# Editing a minibinder against a Streptomyces I36 peptidase inhibitor

This site asks a binder to cover aliphatic and aromatic side chains while accommodating exposed backbone and nearby charges of both signs. It lies mainly on the strands and loops of a family I36 peptidase inhibitor from Streptomyces sp. CB02923, and the binder is a helical protein of 85 residues. All structures and binding outcomes here come from computed models of the complex, not from measurement.

Target: MGAGPALAAPGAYVTVGYGINACESGKLCLYKDVNHNSRATHAVMLTNRNVNSLSNYEFDNKASSYVNRSGRVVTLYKGQLHKGAEMTLDPGNRARVFPTGWDDTITSIKFH

Starting binder: QSEAERELARQFGGMSLREMRRLVEKASKASDKEFDKLAAELRKTHPSLFPKNDEKKSKKDIKKDFKEIVRVMKIRLKQFKEEQQ

The predicted pose of the binder on its target:
């Protein structure tokens, strides 16, 4: 019931979830499957902070859809450590699929 | 017990840390027959871990969902252990 201490929920973690509502308020959410895991996969990567490598969550090169509920502009990168090709998500942006060439490529995340 | 443990349980349909560890261990050692039983049991006891409207899915598809749930659970438990250090 109510909010716990600051450490009760981690700023970045992977879990299972289905649909848009699996994305907590305040988070950027990357979903392993298209259409926000509407069919077969349940992995969701959630973060409110920079991620230098999604490999730390075994989620690098896995994202196929997203929801940006962080309230911030977010940059997604094909390389680790915020390197390589990048795309920018405005606050509130969501997509059931990534643009051509971006599916299963995201490796790091930076918040602005 | 802790707030961090309560939050982890909420992330996995109310499954406690102890229950999660036991499930991962059982799944890693299960025969195919035991694995199918574990999947069916989890679907009954913690249905929120499975996609909505999965009542129409075959046993094979439910087994795939279960495999992914266990896989992600293992990853999250590893992170949780590191967070507690």

Each round edits the reference, meaning the best binder so far, initially the starting sequence.

## Round 1: Ile69→Val and Arg76→Lys

In binder helix 4, Ile69 grazes target Val16, and Arg76 rests against target Pro10 and Tyr13. The variant ranks far lower than the reference.

Val69 meets target Thr41, while Lys76 shifts to target Val14 and hydrogen-bonds to its backbone. Binder Gln79 also loses its contacts. Leaving the proline and tyrosine rings may be costly, but the paired edits cannot be judged separately.

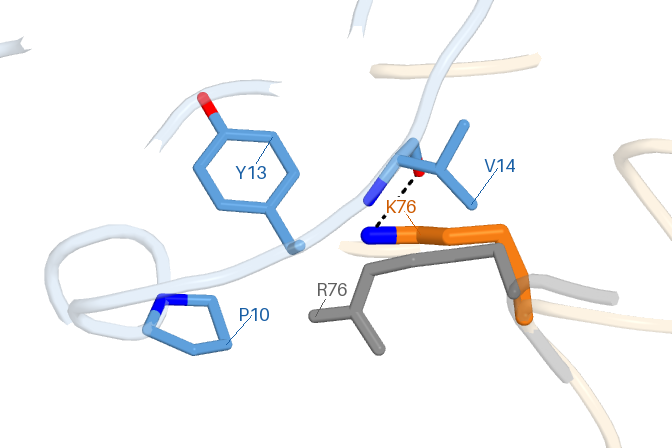
Arg76→Lys, with the old side chain in gray, the new one in orange, and target Pro10, Tyr13 and Val14 in blue. Throughout, dashed lines are the polar contacts of just the one model drawn; the text counts only contacts that most of the models share.

## Round 2: Leu49→Val and Ile69→Ala

Leu49, in a binder loop, and Ile69 both lie at the fringe of target Val16. With both shortened, predicted binding is about the same, and the reference stays.

Val49 brushes target Tyr18 and Thr41, and Ala69 brushes target Val16 and Thr41. Such light contacts probably leave little to lose in this model.

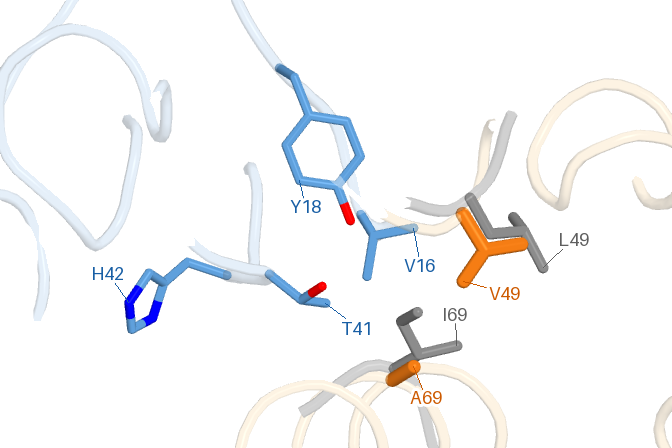
Leu49→Val and Ile69→Ala near target Val16, Tyr18, Thr41 and His42.

## Round 3: Arg76→Ala

This edit cuts the binder side chain lying against target Pro10 and Tyr13 down to a methyl group. Predicted binding is much weaker.

Ala76 only skims target Val14, and binder Gln79 again disengages. Arginine's long chain and flat guanidinium group likely provide a surface for the two rings that alanine cannot replace.

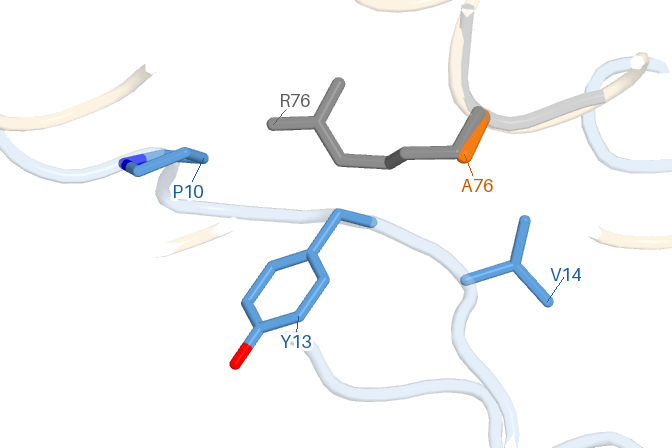
Arg76→Ala beside target Pro10, Tyr13 and Val14.

## Round 4: Glu7→Gln and Arg76→Tyr

Glu7, in binder helix 1, touches target Ala8 and Ala9 near the like charge of target Glu24, while Arg76 covers target Pro10 and Tyr13. The pair ranks lower.

Gln7 moves onto target Pro10 and Tyr13, and Tyr76 keeps only the tyrosine contact. An aromatic ring may be an incomplete substitute for arginine, though either edit could contribute.

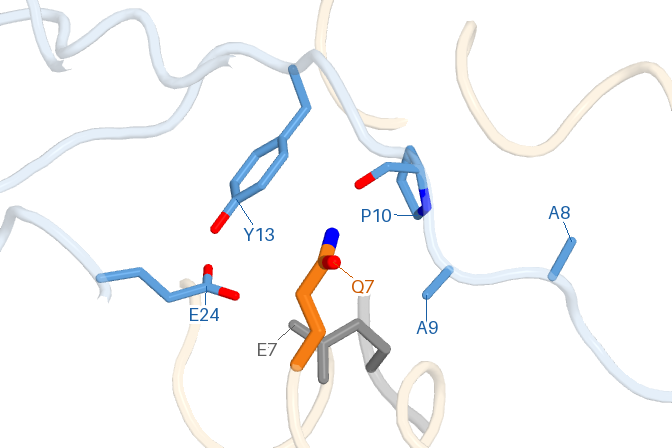
Glu7→Gln with target Ala8, Ala9, Pro10, Tyr13 and Glu24.

## Round 5: Pro51→Leu

Binder loop residue Pro51 makes glancing contact with target Tyr18 and Arg39. Leucine leaves the ranking essentially unchanged and is not kept.

Leu51 settles against target Tyr18, Ser38 and Arg39 and forms a backbone hydrogen bond with target Thr41. Binder Phe12 meanwhile loses target Val16, which may offset the gain.

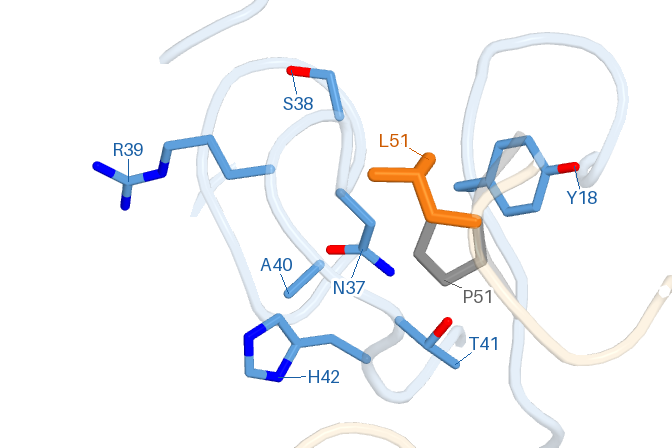
Pro51→Leu among target Tyr18, Ser38, Arg39 and Thr41.

## Round 6: Glu68→Arg

Glu68, in binder helix 4, forms a salt bridge with target Lys32 and leans on target His42. After the charge reversal, the design ranks about level with the reference, which stands.

Arg68 keeps the histidine contact without the bridge. Binder Arg71 no longer sits near target Lys32, and binder Ile69 closes on target Val16, so reduced repulsion there and added packing may compensate.

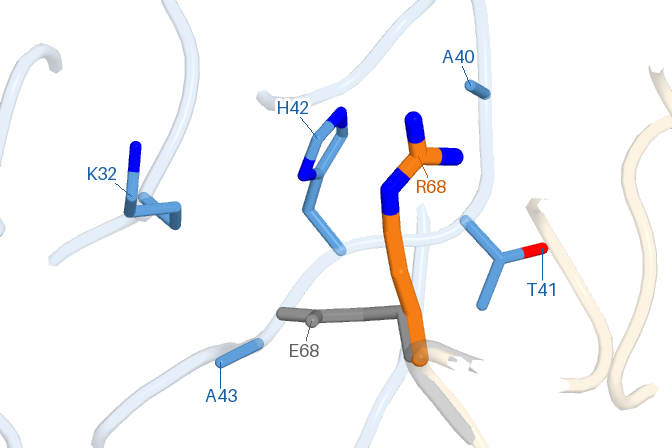
Glu68→Arg near target Lys32, His42 and Ala43.

## Round 7: Glu3→Asp

Glu3, early in binder helix 1, lies against target Ala8. Predicted binding holds steady with the shorter acid, and the edit is not adopted.

Asp3 scarcely reaches that alanine, while binder Ile69 gains contact with target Val16. The original contact seems to be peripheral.

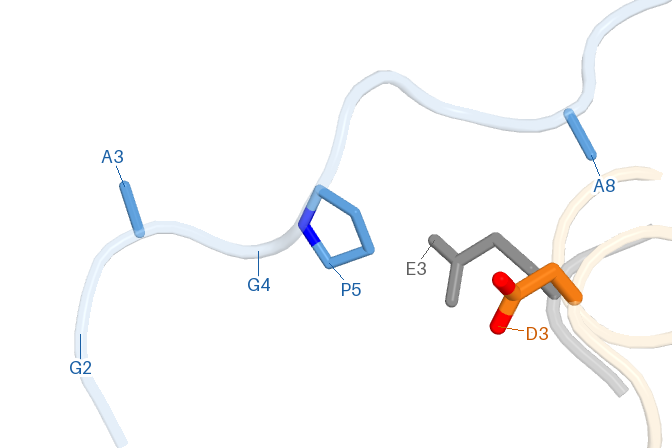
Glu3→Asp near target Gly4, Pro5 and Ala8.

## Round 8: Lys52→Ile and Glu68→Gln

Binder loop residue Lys52 touches target Tyr18, and Glu68 engages target Lys32 and His42. Together the edits rank far lower.

Ile52 retains the tyrosine and Gln68 the histidine, but the salt bridge disappears, as does the backbone hydrogen bond between binder Gln11 and target Thr15. Since arginine is tolerated at position 68, the missing bridge alone is an incomplete explanation.

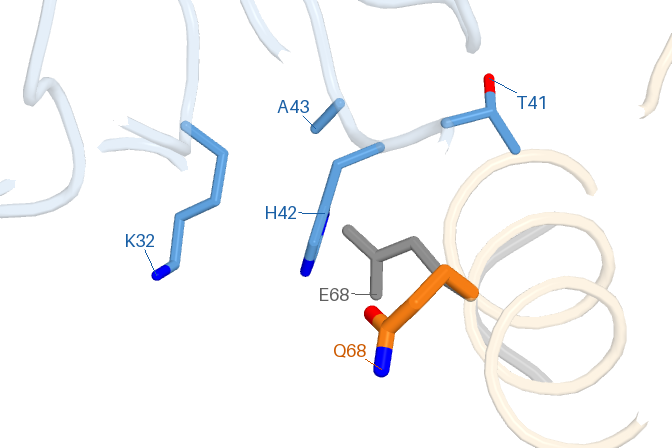
Glu68→Gln beside target Lys32, Thr41, His42 and Ala43.

## Round 9: Glu7→Gln and Gln11→Glu

In binder helix 1, Glu7 contacts target Ala8 and Ala9 close to target Glu24. Gln11 touches target Tyr13 and has a backbone hydrogen bond with target Thr15. Exchanging acid and amide gives stronger predicted binding, and this design becomes the reference.

Gln7 keeps both alanines without the like-charge pairing, and Glu11 hydrogen-bonds to target Thr15. Moving the negative charge from a repulsive neighbor to a hydrogen-bond partner plausibly helps, although neither edit is tested alone.

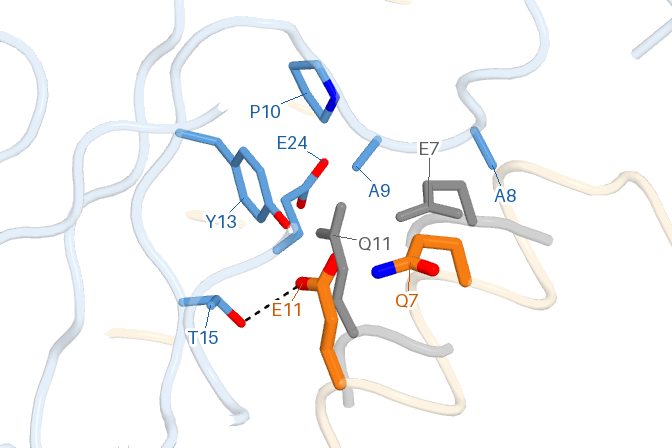
Glu7→Gln and Gln11→Glu with target Ala8, Ala9, Tyr13, Thr15 and Glu24.

## Round 10: Phe12→Leu and Glu68→Gln

In the new reference, binder loop residue Phe12 covers target Val16. Glu68 pairs with target Lys32, touches target His42 and hydrogen-bonds to the backbone of target Ala43. The edited design falls far lower in rank.

Leu12 hardly reaches the target strand, Gln68 keeps only the histidine, and binder Glu11 loses its hydrogen bond. Both lost packing and lost polar contacts could matter.

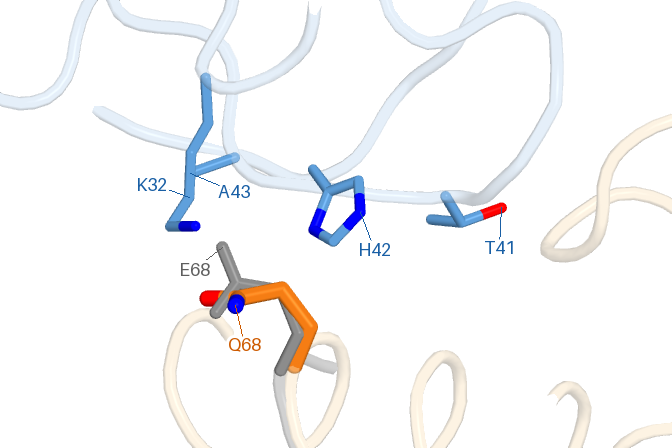
Glu68→Gln with target Lys32, His42 and Ala43.

## Round 11: Glu11→Asp

Binder Glu11 hydrogen-bonds to target Thr15, and this edit keeps its charge while removing one methylene. Predicted binding is weaker.

Asp11 still touches the threonine but forms no hydrogen bond, and binder Gln7 and Arg76 lose target Ala8 and Pro10, respectively. The acid apparently needs glutamate's reach.

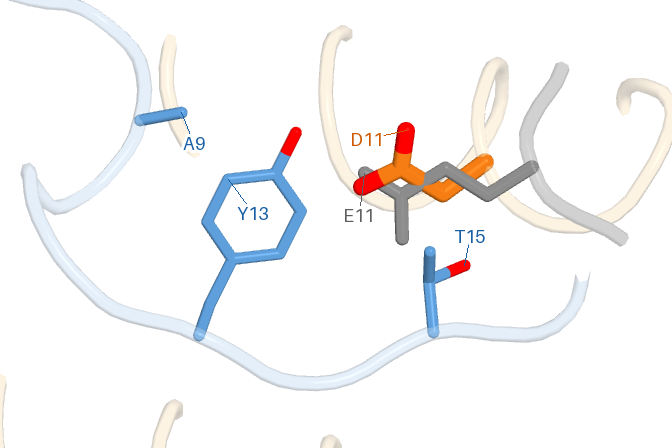
Glu11→Asp near target Ala9, Tyr13 and Thr15.

## Round 12: Glu68→Leu

A hydrocarbon side chain replaces the binder acid that engages target Lys32, His42 and Ala43. The result ranks much lower.

Leu68 preserves only the histidine contact, and binder Ile69 leaves target Thr41. With arginine tolerated and both glutamine-containing variants far lower, this position seems to suit a long, charged side chain, perhaps because its surroundings are so polar.

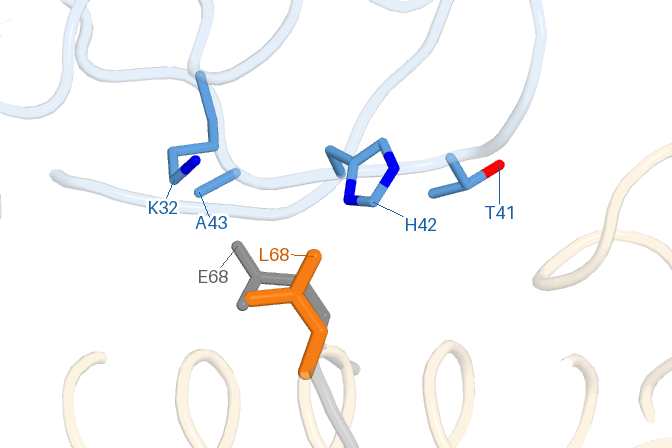
Glu68→Leu beside target Lys32, Thr41, His42 and Ala43.

## Round 13: Arg71→Pro and Arg76→Phe

Arg71, in binder helix 4, lies near target Lys32 and binds target Glu58 through a salt bridge and a hydrogen bond to its backbone. Arg76 spans target Pro10 and Tyr13. Predicted binding becomes far weaker.

Pro71 has no lasting target contact, and Phe76 retains only the tyrosine. Proline also lacks the amide hydrogen a helix uses and may distort it, but each edit's share is unresolved.

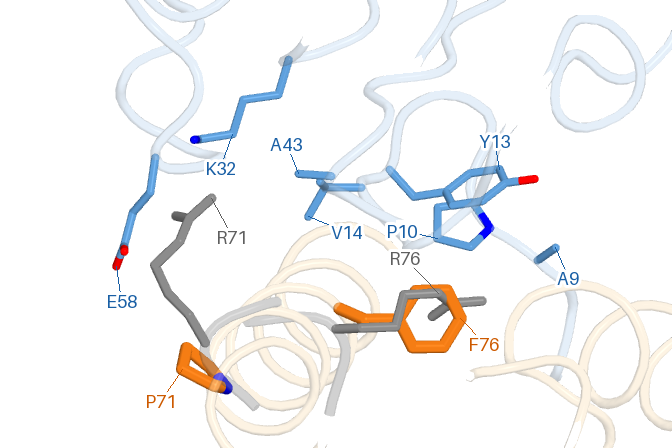
Arg71→Pro and Arg76→Phe with target Pro10, Tyr13, Lys32 and Glu58.

## Round 14: Ala4→Met and Ile75→Gln

Ala4, in binder helix 1, just reaches target Ala8, while Ile75, in helix 4, sits against target Val14, Tyr57 and Glu58. The ranking barely moves, so the reference is retained.

Met4 remains marginal. Gln75 gives up the valine, keeps the glutamate and hydrogen-bonds to the backbone of target Tyr57, possibly an even trade of nonpolar for polar contact.

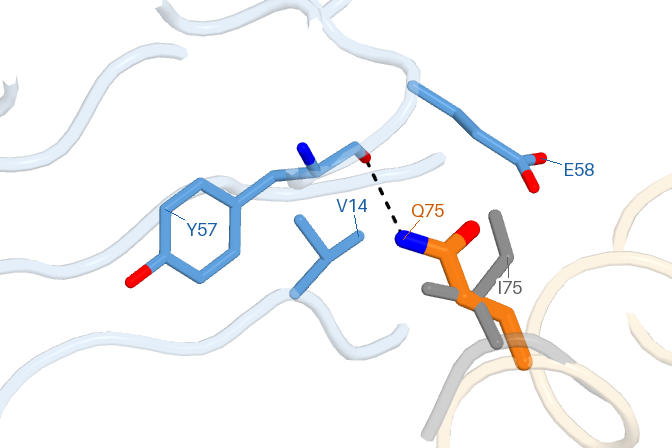
Ile75→Gln among target Val14, Tyr57 and Glu58.

## Round 15: Leu49→Gly

In the current reference, binder Leu49 makes a backbone hydrogen bond with target Thr41. The glycine variant ranks lower.

Gly49 merely grazes the threonine. Binder Pro51 loses target Arg39 and Ala40, and binder Lys57 loses its hydrogen bond to the target Arg39 backbone. Glycine's flexibility may loosen the wider loop.

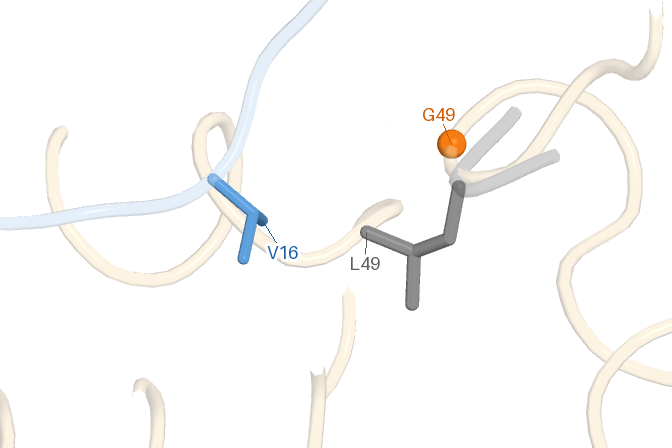
Leu49→Gly near target Val16.

## Round 16: Leu49→Val

The same binder leucine, with its backbone bond to target Thr41, now becomes a shorter, beta-branched residue. Predicted binding is weaker than for the reference.

Val49 keeps no persistent target contact, suggesting that leucine helps position the backbone. Valine's tolerance in round 2 fits, since that reference lacks this bond, although Ile69→Ala complicates the comparison.

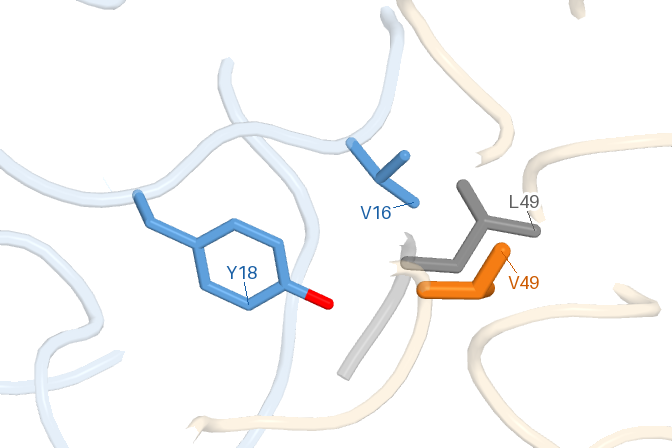
Leu49→Val near target Val16 and Tyr18.

## Round 17: Gln79→Ala

Gln79, in binder helix 4, hydrogen-bonds to the backbone of target Ala12 and touches target Tyr13. The alanine variant ranks higher and becomes the reference.

Ala79 makes no stable target contact. Binder Pro51 gains target Tyr18 and Ser38, while target Lys32 loses both its salt bridge to binder Glu68 and its proximity to binder Arg71. Alanine may favor the helix or let the binder resettle, but the contacts do not clearly explain the gain.

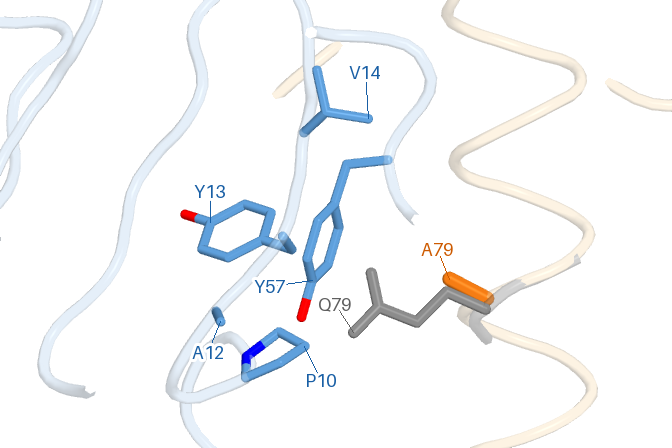
Gln79→Ala with target Pro10, Ala12, Tyr13, Val14 and Tyr57.

## The resulting design

The best design overall carries Glu7→Gln, Gln11→Glu and Gln79→Ala. It ranks higher than the start, and its interface is predicted with confidence.

Final binder: QSEAERQLAREFGGMSLREMRRLVEKASKASDKEFDKLAAELRKTHPSLFPKNDEKKSKKDIKKDFKEIVRVMKIRLKAFKEEQQ

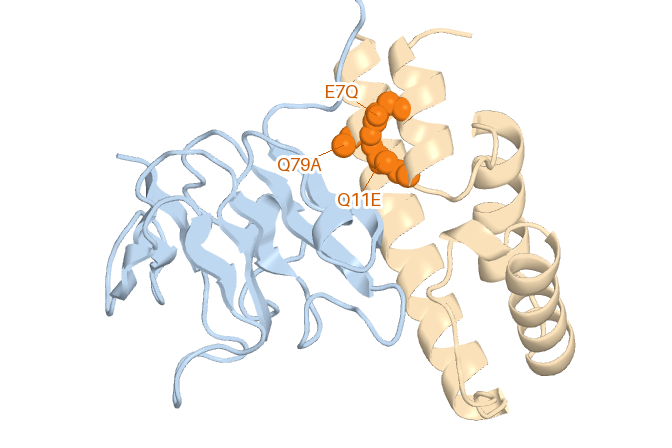
The final complex, with the target in pale blue, the binder in pale orange, and the changed side chains Gln7, Glu11 and Ala79 as orange spheres.

## What this target wants

The predictions favor binder helix 4 lying across the target strands. Its Val72, never edited, contacts target Val14, Thr15, Val16 and Ala43. Arginine is preferred at binder position 76, against target Pro10 and Tyr13: every variant replacing it ranks lower, though only alanine is tested alone. Position 68 suits glutamate and, in the starting design, tolerates arginine, so its salt bridge appears dispensable. At position 79, alanine outranks glutamine despite touching less.

In binder helix 1, the models favor neutral Gln7 together with Glu11, an acid long enough to hydrogen-bond to target Thr15. In the binder loops, they favor Leu49 beside target Thr41 and, less certainly, Phe12 on target Val16. The edits tried at binder positions 3, 4, 51 and 75 make little difference.

The predictions argue against uncharged replacements for binder Glu68, shortening Glu11 or Leu49, and, more tentatively, putting proline inside helix 4.